The binding site on the DUF1877 domain-containing protein from Streptosporangiales poses a problem of mixed chemistry. Nonpolar and aromatic side chains lie among histidines and acidic groups, so a binder must cover oily surface while compensating for the water it strips from polar atoms.

The target's sequence is: MGIFYDYFRAATDDEAAAVCDWPAGPTCPPPGTEPKDSVELKGIDPHVMMGTLEALLTVSRYEDIADRSRHAATLQHSDDGHQGLFTITDEFTTALATAGDEQIRAVAHPWSQTEEFWGNADPAELSEALYELRDLAVQARQHEHHLYCWMSL

The starting design, a 94-residue helical minibinder, is: SNEKEKKRADELGEKLQIIVDARKEFVDFLLDYAQKKRDLGAEDEQVKKEEEILEKILKDMDEYLDYKKKNGLGESSLYKQVNSLYHLNHFILQ

Computed backbone of the complex, before any changes:
């Protein structure tokens, strides 16, 4: 899968949506603009894979998570359709930010076994990705930011 | 739901299982389509032909997912795998 997903924090939907006009995602801003604090999670989509993670973290039903208006909602897309910008709920951000080390290690294995990974996920690598994502979520809460996902085809 | 809806959903499930079993090829097809549309434009004959194929598949996915969700069956393995491909397909066609 050659689809890139970068998760980043921004103060507002308008600031996040502007990233679709940047040359190559949240780490590559135009001159005079600072890059976004971000985590690259290639191949991990915000709608199904992250929704499944949230369901595991919070012991919730995926369907209830997916019904939230800000769950992976399309905020913006580039004119050529090559890039997309999706919201992340504040509920998920809080779940990530408050997850302990043992909780992250405990969910990484069952998350790696979900069908969306097609048997190709390493739980240890997913744990490391989750630590980075948690750090991003903690920073988002401290700055009163939201999380977003930038997708590049 | 009535017998006709269940039979249709079962038929869709069989078709969609084939796509899920060949997920890597389907995703490659989607990405190739998106690149062709960018390179050649939406009015290119091959792009239009591939768009029709993808729109038919998207409609089948939407109908299958809708039936399963309405009937409390939205936690199955096939449902989750179709749902993942559905969102990618939908985004690329929009």

All structures and effects on binding described here are computed, and none has been tested by experiment. Each mutation is made in the binder, on the best design so far, and judged against that design.

True or false: would Q81M cost the binder some of its predicted binding?

Result: True, and the loss is large. Q81, in the binder's fourth helix, rests against target E115 and W118, whereas the mutant cannot be placed reliably on the target. Methionine is similar in size but lacks the amide, which suggests that this spot needs a polar group.

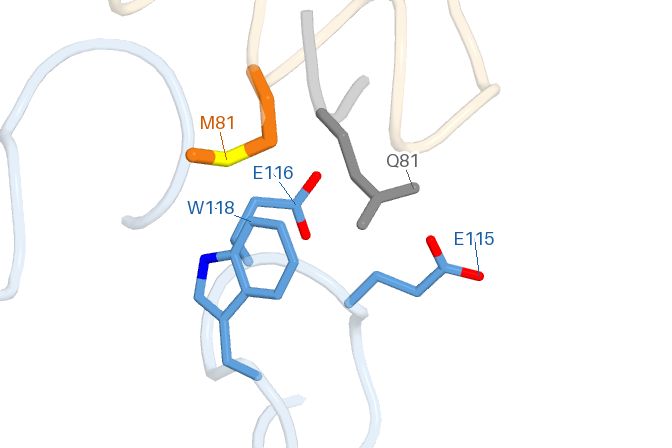
Q81M is shown near target E115, E116 and W118, with the old side chain gray, the new one orange and target residues blue. The close-ups each come from a single predicted structure, whose polar contacts are dashed; some don't hold up in repeat predictions, and the text doesn't count them.

Does L88W bring about stronger predicted binding than the starting design?

Result: No, modeled binding weakens sharply. Binder L88, also in the fourth helix, makes a nonpolar contact with target I3. With tryptophan, no convincing complex forms, probably because the double ring is too bulky for the space.

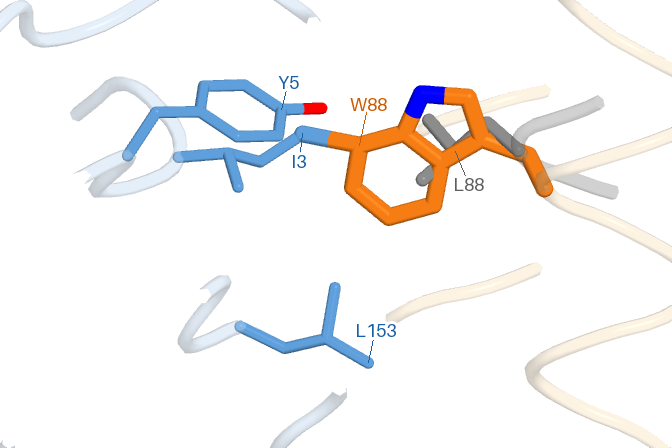
L88W is shown with target I3, Y5 and L153.

Is H87S expected to damage binding to the target?

Result: It is; predicted binding suffers badly. H87, in the binder's fourth helix, lies against target H47 and hydrogen-bonds to it. Serine is likely too short to do both jobs, and the mutant has no well-defined bound position.

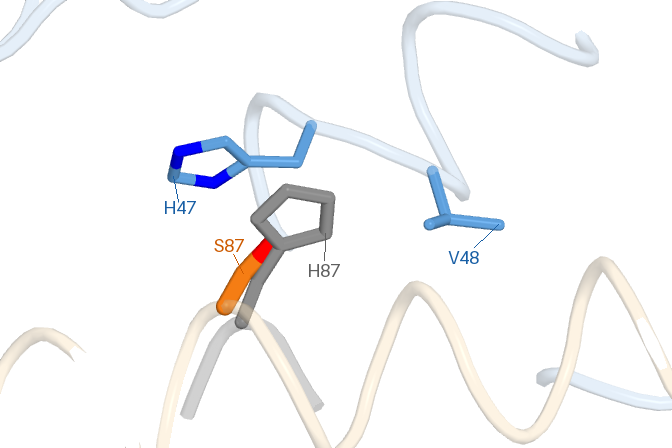
H87S is shown with target H47 and V48.

Is predicted binding worse or better with E75G?

Result: Far better. E75, in a binder loop, holds its negative charge close to that of target E63. Glycine removes the charge and forms a backbone hydrogen bond to the same residue, so relief of repulsion is a likely cause, perhaps helped by a more flexible loop. Elsewhere, binder A34 gains a backbone hydrogen bond to target H82, and binder K80 settles against target V48 and Y62, although binder Q81 loses its packing with target W118. E75G is carried forward.

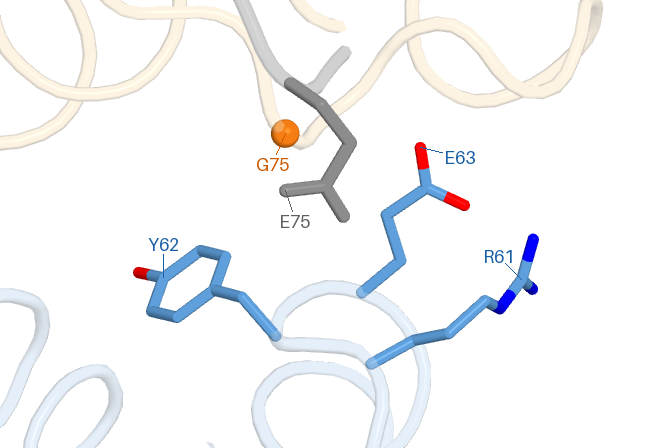
E75G is shown with target R61, Y62 and E63.

Is the F91V mutant predicted to bind more tightly than the best design so far?

Result: No; computed binding is much weaker. From the binder's fourth helix, F91 nestles among target H77, G81, Q83, G84, F86, M151 and L153. Valine reaches only F86 and M151 of these, apparently leaving much of the pocket empty. New packing between binder A34 and target H82 does not compensate.

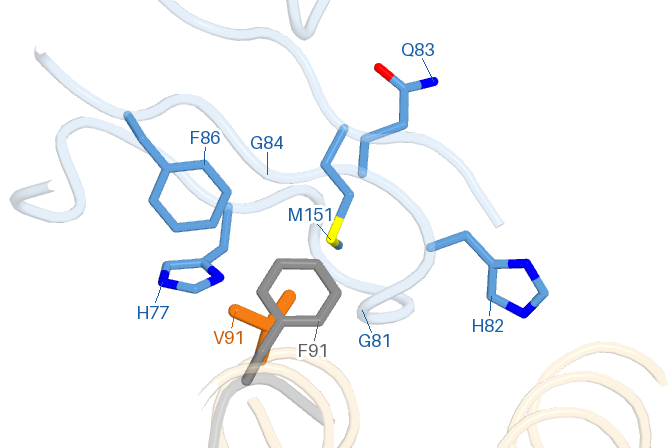
F91V is shown with target H77, G81, H82, Q83, G84, F86 and M151.

For the Y79L mutant, in which direction, if any, does predicted binding move?

Result: Downward; it deteriorates. Y79, in the binder's fourth helix, only grazes target Y62, and leucine makes no lasting contact. The neighboring binder K80 also loses its packing against target V48, so the tyrosine may help indirectly by positioning that lysine.

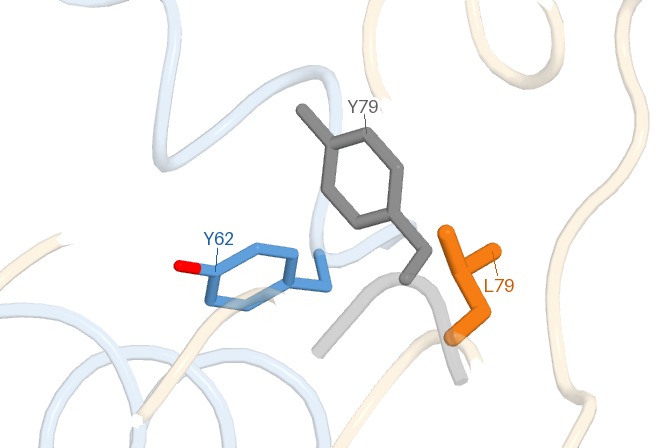
Y79L is shown with target Y62.

True or false: would N83A cost the binder some of its predicted binding?

Result: False; it gains binding in the model. N83, in the binder's fourth helix, sits against target V48 and hydrogen-bonds to target Y62, while alanine merely brushes V48. However, binder K80 gains a hydrogen bond to target T52. That bond, together with alanine's preference for helices, may outweigh the lost contacts. N83A is carried forward alongside E75G.

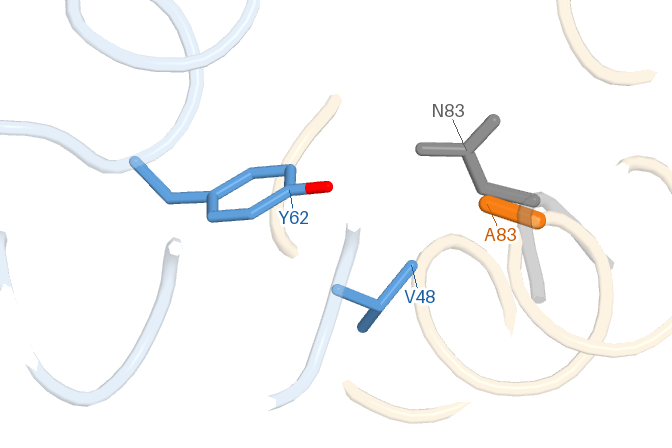
N83A is shown with target V48 and Y62.

Does E51R bring about stronger predicted binding than E75G+N83A?

Result: No; the two are about level. Position 51, in the binder's third helix, has no steady contact with the target as either glutamate or arginine, which probably explains why reversing its charge matters little. The mutation is not kept.

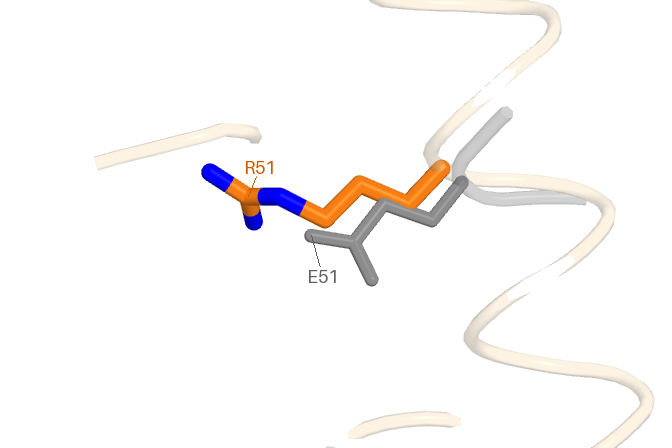
E51R is shown with no target residue close enough to be drawn.

Is I92T expected to damage binding?

Result: It isn't; predicted binding is stable. I92, in the binder's fourth helix, leans on target L153, which threonine only skims. Binder R38 meanwhile gains contact with target D80. Either the isoleucine contributes little or the changes offset each other, and I92 stays.

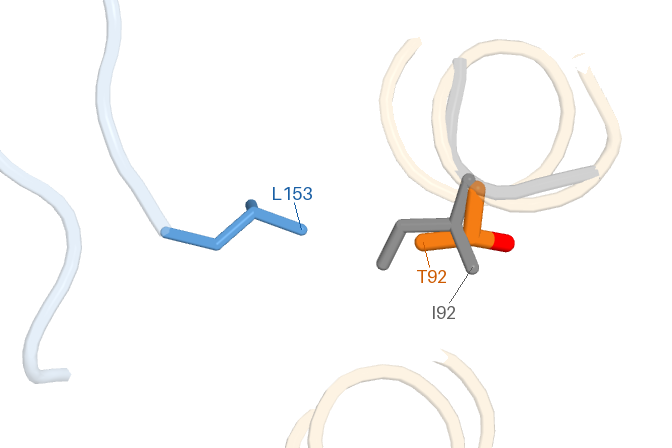
I92T is shown with target L153.

Is predicted binding worse or better with E52K?

Result: Neither; it is about the same. Glutamate and lysine alike make no lasting target contact from this position in the binder's third helix, so its charge seems unimportant to the interface. E52 stays.

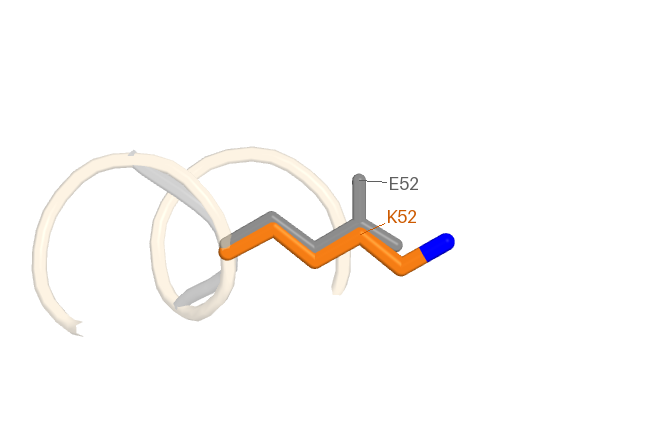
E52K is shown with no target residue close enough to be drawn.

Is the Q35N mutant predicted to bind more tightly than the best design so far?

Result: No, modeled binding is essentially unchanged. Q35, in the binder's second helix, lightly touches target H82, as does the shorter asparagine, so the shared amide chemistry seems to serve equally at either length. Binder R38 gains packing with target D80, while binder S84 loses it with target V48. The mutation is not kept.

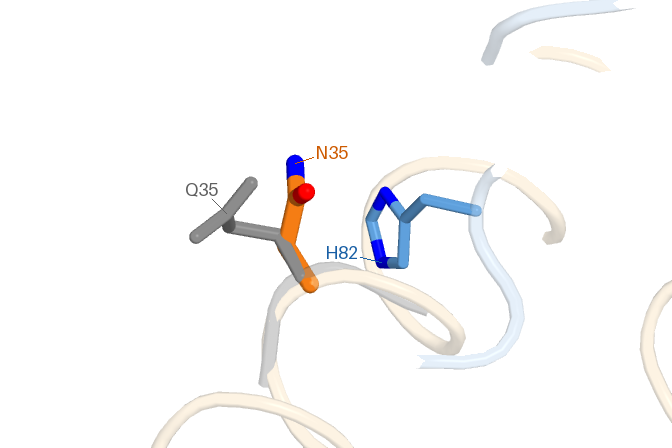
Q35N is shown with target H82.

For the K69E mutant, in which direction, if any, does predicted binding move?

Result: Steeply downward. K69, in the binder's third helix, forms a salt bridge with target D67. Glutamate would turn that attraction into repulsion, a plausible reason why the mutant finds no dependable fit.

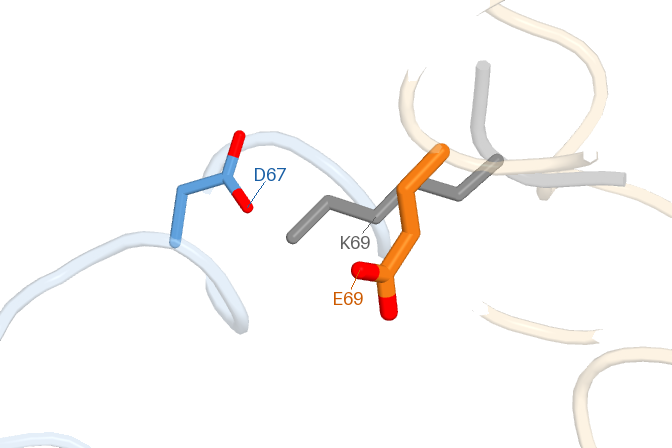
K69E is shown with target D67.

True or false: would E51K cost the binder some of its predicted binding?

Result: False; modeled binding is retained at about the same level. Like glutamate and arginine, lysine at binder position 51 does not engage the target. A salt bridge appears elsewhere, between binder K80 and target E116, but brings no clear benefit, and E51 stays.

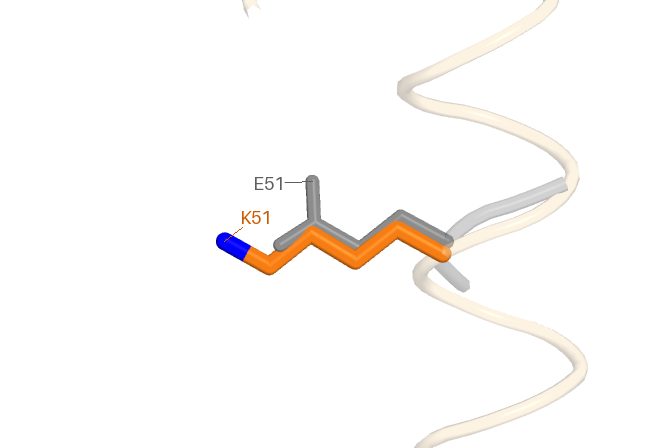
E51K is shown with no target residue close enough to be drawn.

Does S84D bring about stronger predicted binding than the best design so far?

Result: No, computed binding weakens greatly. The small S84, in the binder's fourth helix, fits against target V48, and with aspartate the binder's placement becomes uncertain. Burying a larger, charged group against a nonpolar side chain is probably too costly.

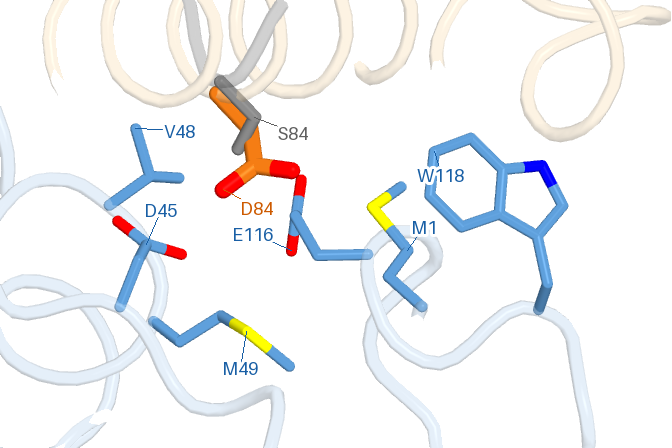
S84D, laid onto the earlier design's pose, is shown with target M1, D45, V48, M49, E116 and W118.

Is L88F expected to damage binding?

Result: It is; predicted binding suffers severely. Where binder L88 meets target I3, phenylalanine yields no trustworthy complex, just as tryptophan does. Both are hydrophobic, so leucine's size and shape appear to matter more than oiliness alone.

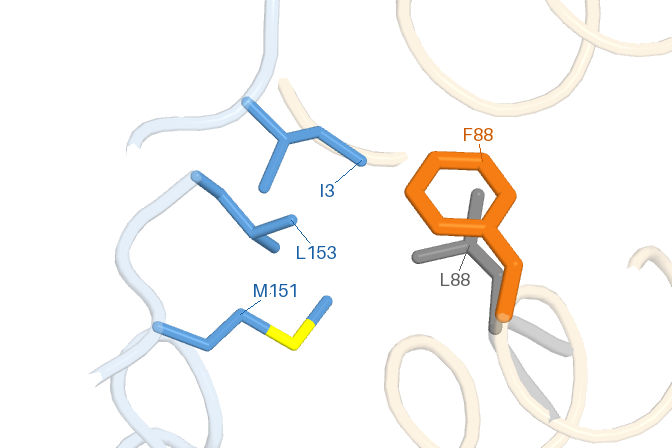
L88F is shown with target I3, M151 and L153.

Is predicted binding worse or better with L31F?

Result: Worse. L31, in the binder's second helix, contacts target I3 and L153. Phenylalanine keeps these and adds target M1, which binder D28 now also reaches. However, binder A34 loses its backbone hydrogen bond to target H82, and binder S84 its packing with target V48. The larger ring may nudge the binder out of position.

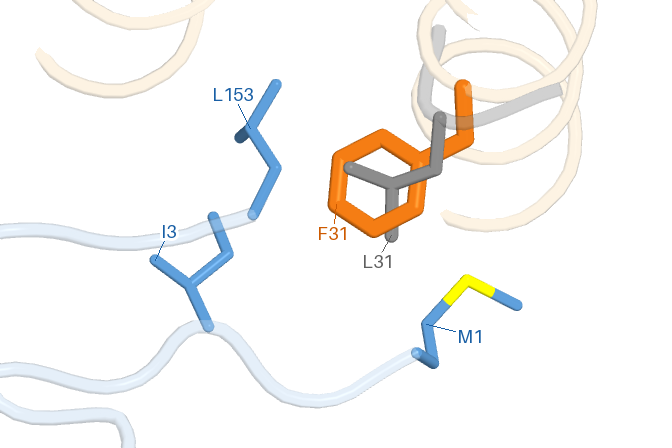
L31F is shown with target M1, I3 and L153.

The best design overall is E75G+N83A, which has a confidently modeled interface and is predicted to bind far better than the start. Its sequence is: SNEKEKKRADELGEKLQIIVDARKEFVDFLLDYAQKKRDLGAEDEQVKKEEEILEKILKDMDEYLDYKKKNGLGGSSLYKQVASLYHLNHFILQ

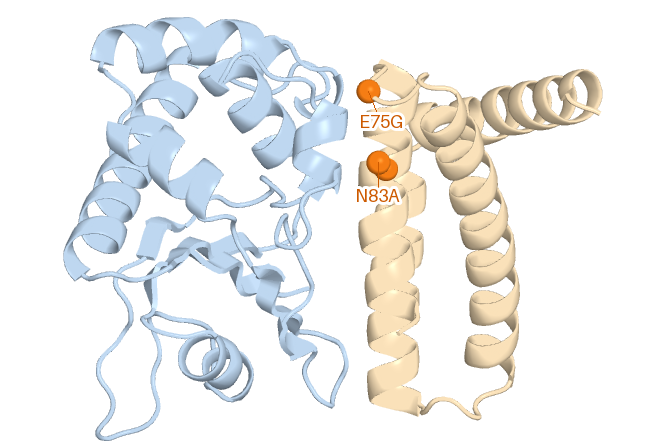
The whole final complex is shown with the target pale blue, the binder pale orange and the side chains that differ from the start as orange spheres.

The predictions favor a binder whose fourth helix carries most of the interface. That helix needs a large aromatic at 91 for the pocket around target F86 and M151, leucine at 88 against target I3, and histidine at 87 beside target H47. It also does best with a small, uncharged residue at 84 against target V48, glutamine at 81 by target E115 and W118, alanine at 83 and tyrosine at 79, with its K80 reaching target V48, T52 and Y62. Beyond that helix, the models prefer leucine at binder position 31, a positive charge at 69 facing target D67, and glycine at 75 near target E63. Binder positions 35, 51, 52 and 92 tolerate the replacements tried.

The changes to avoid, according to the predictions, are acidic side chains at binder positions 69, 75 and 84, aromatic rings at 31 and 88, smaller side chains at 79, 87 and 91, and loss of the amide at 81.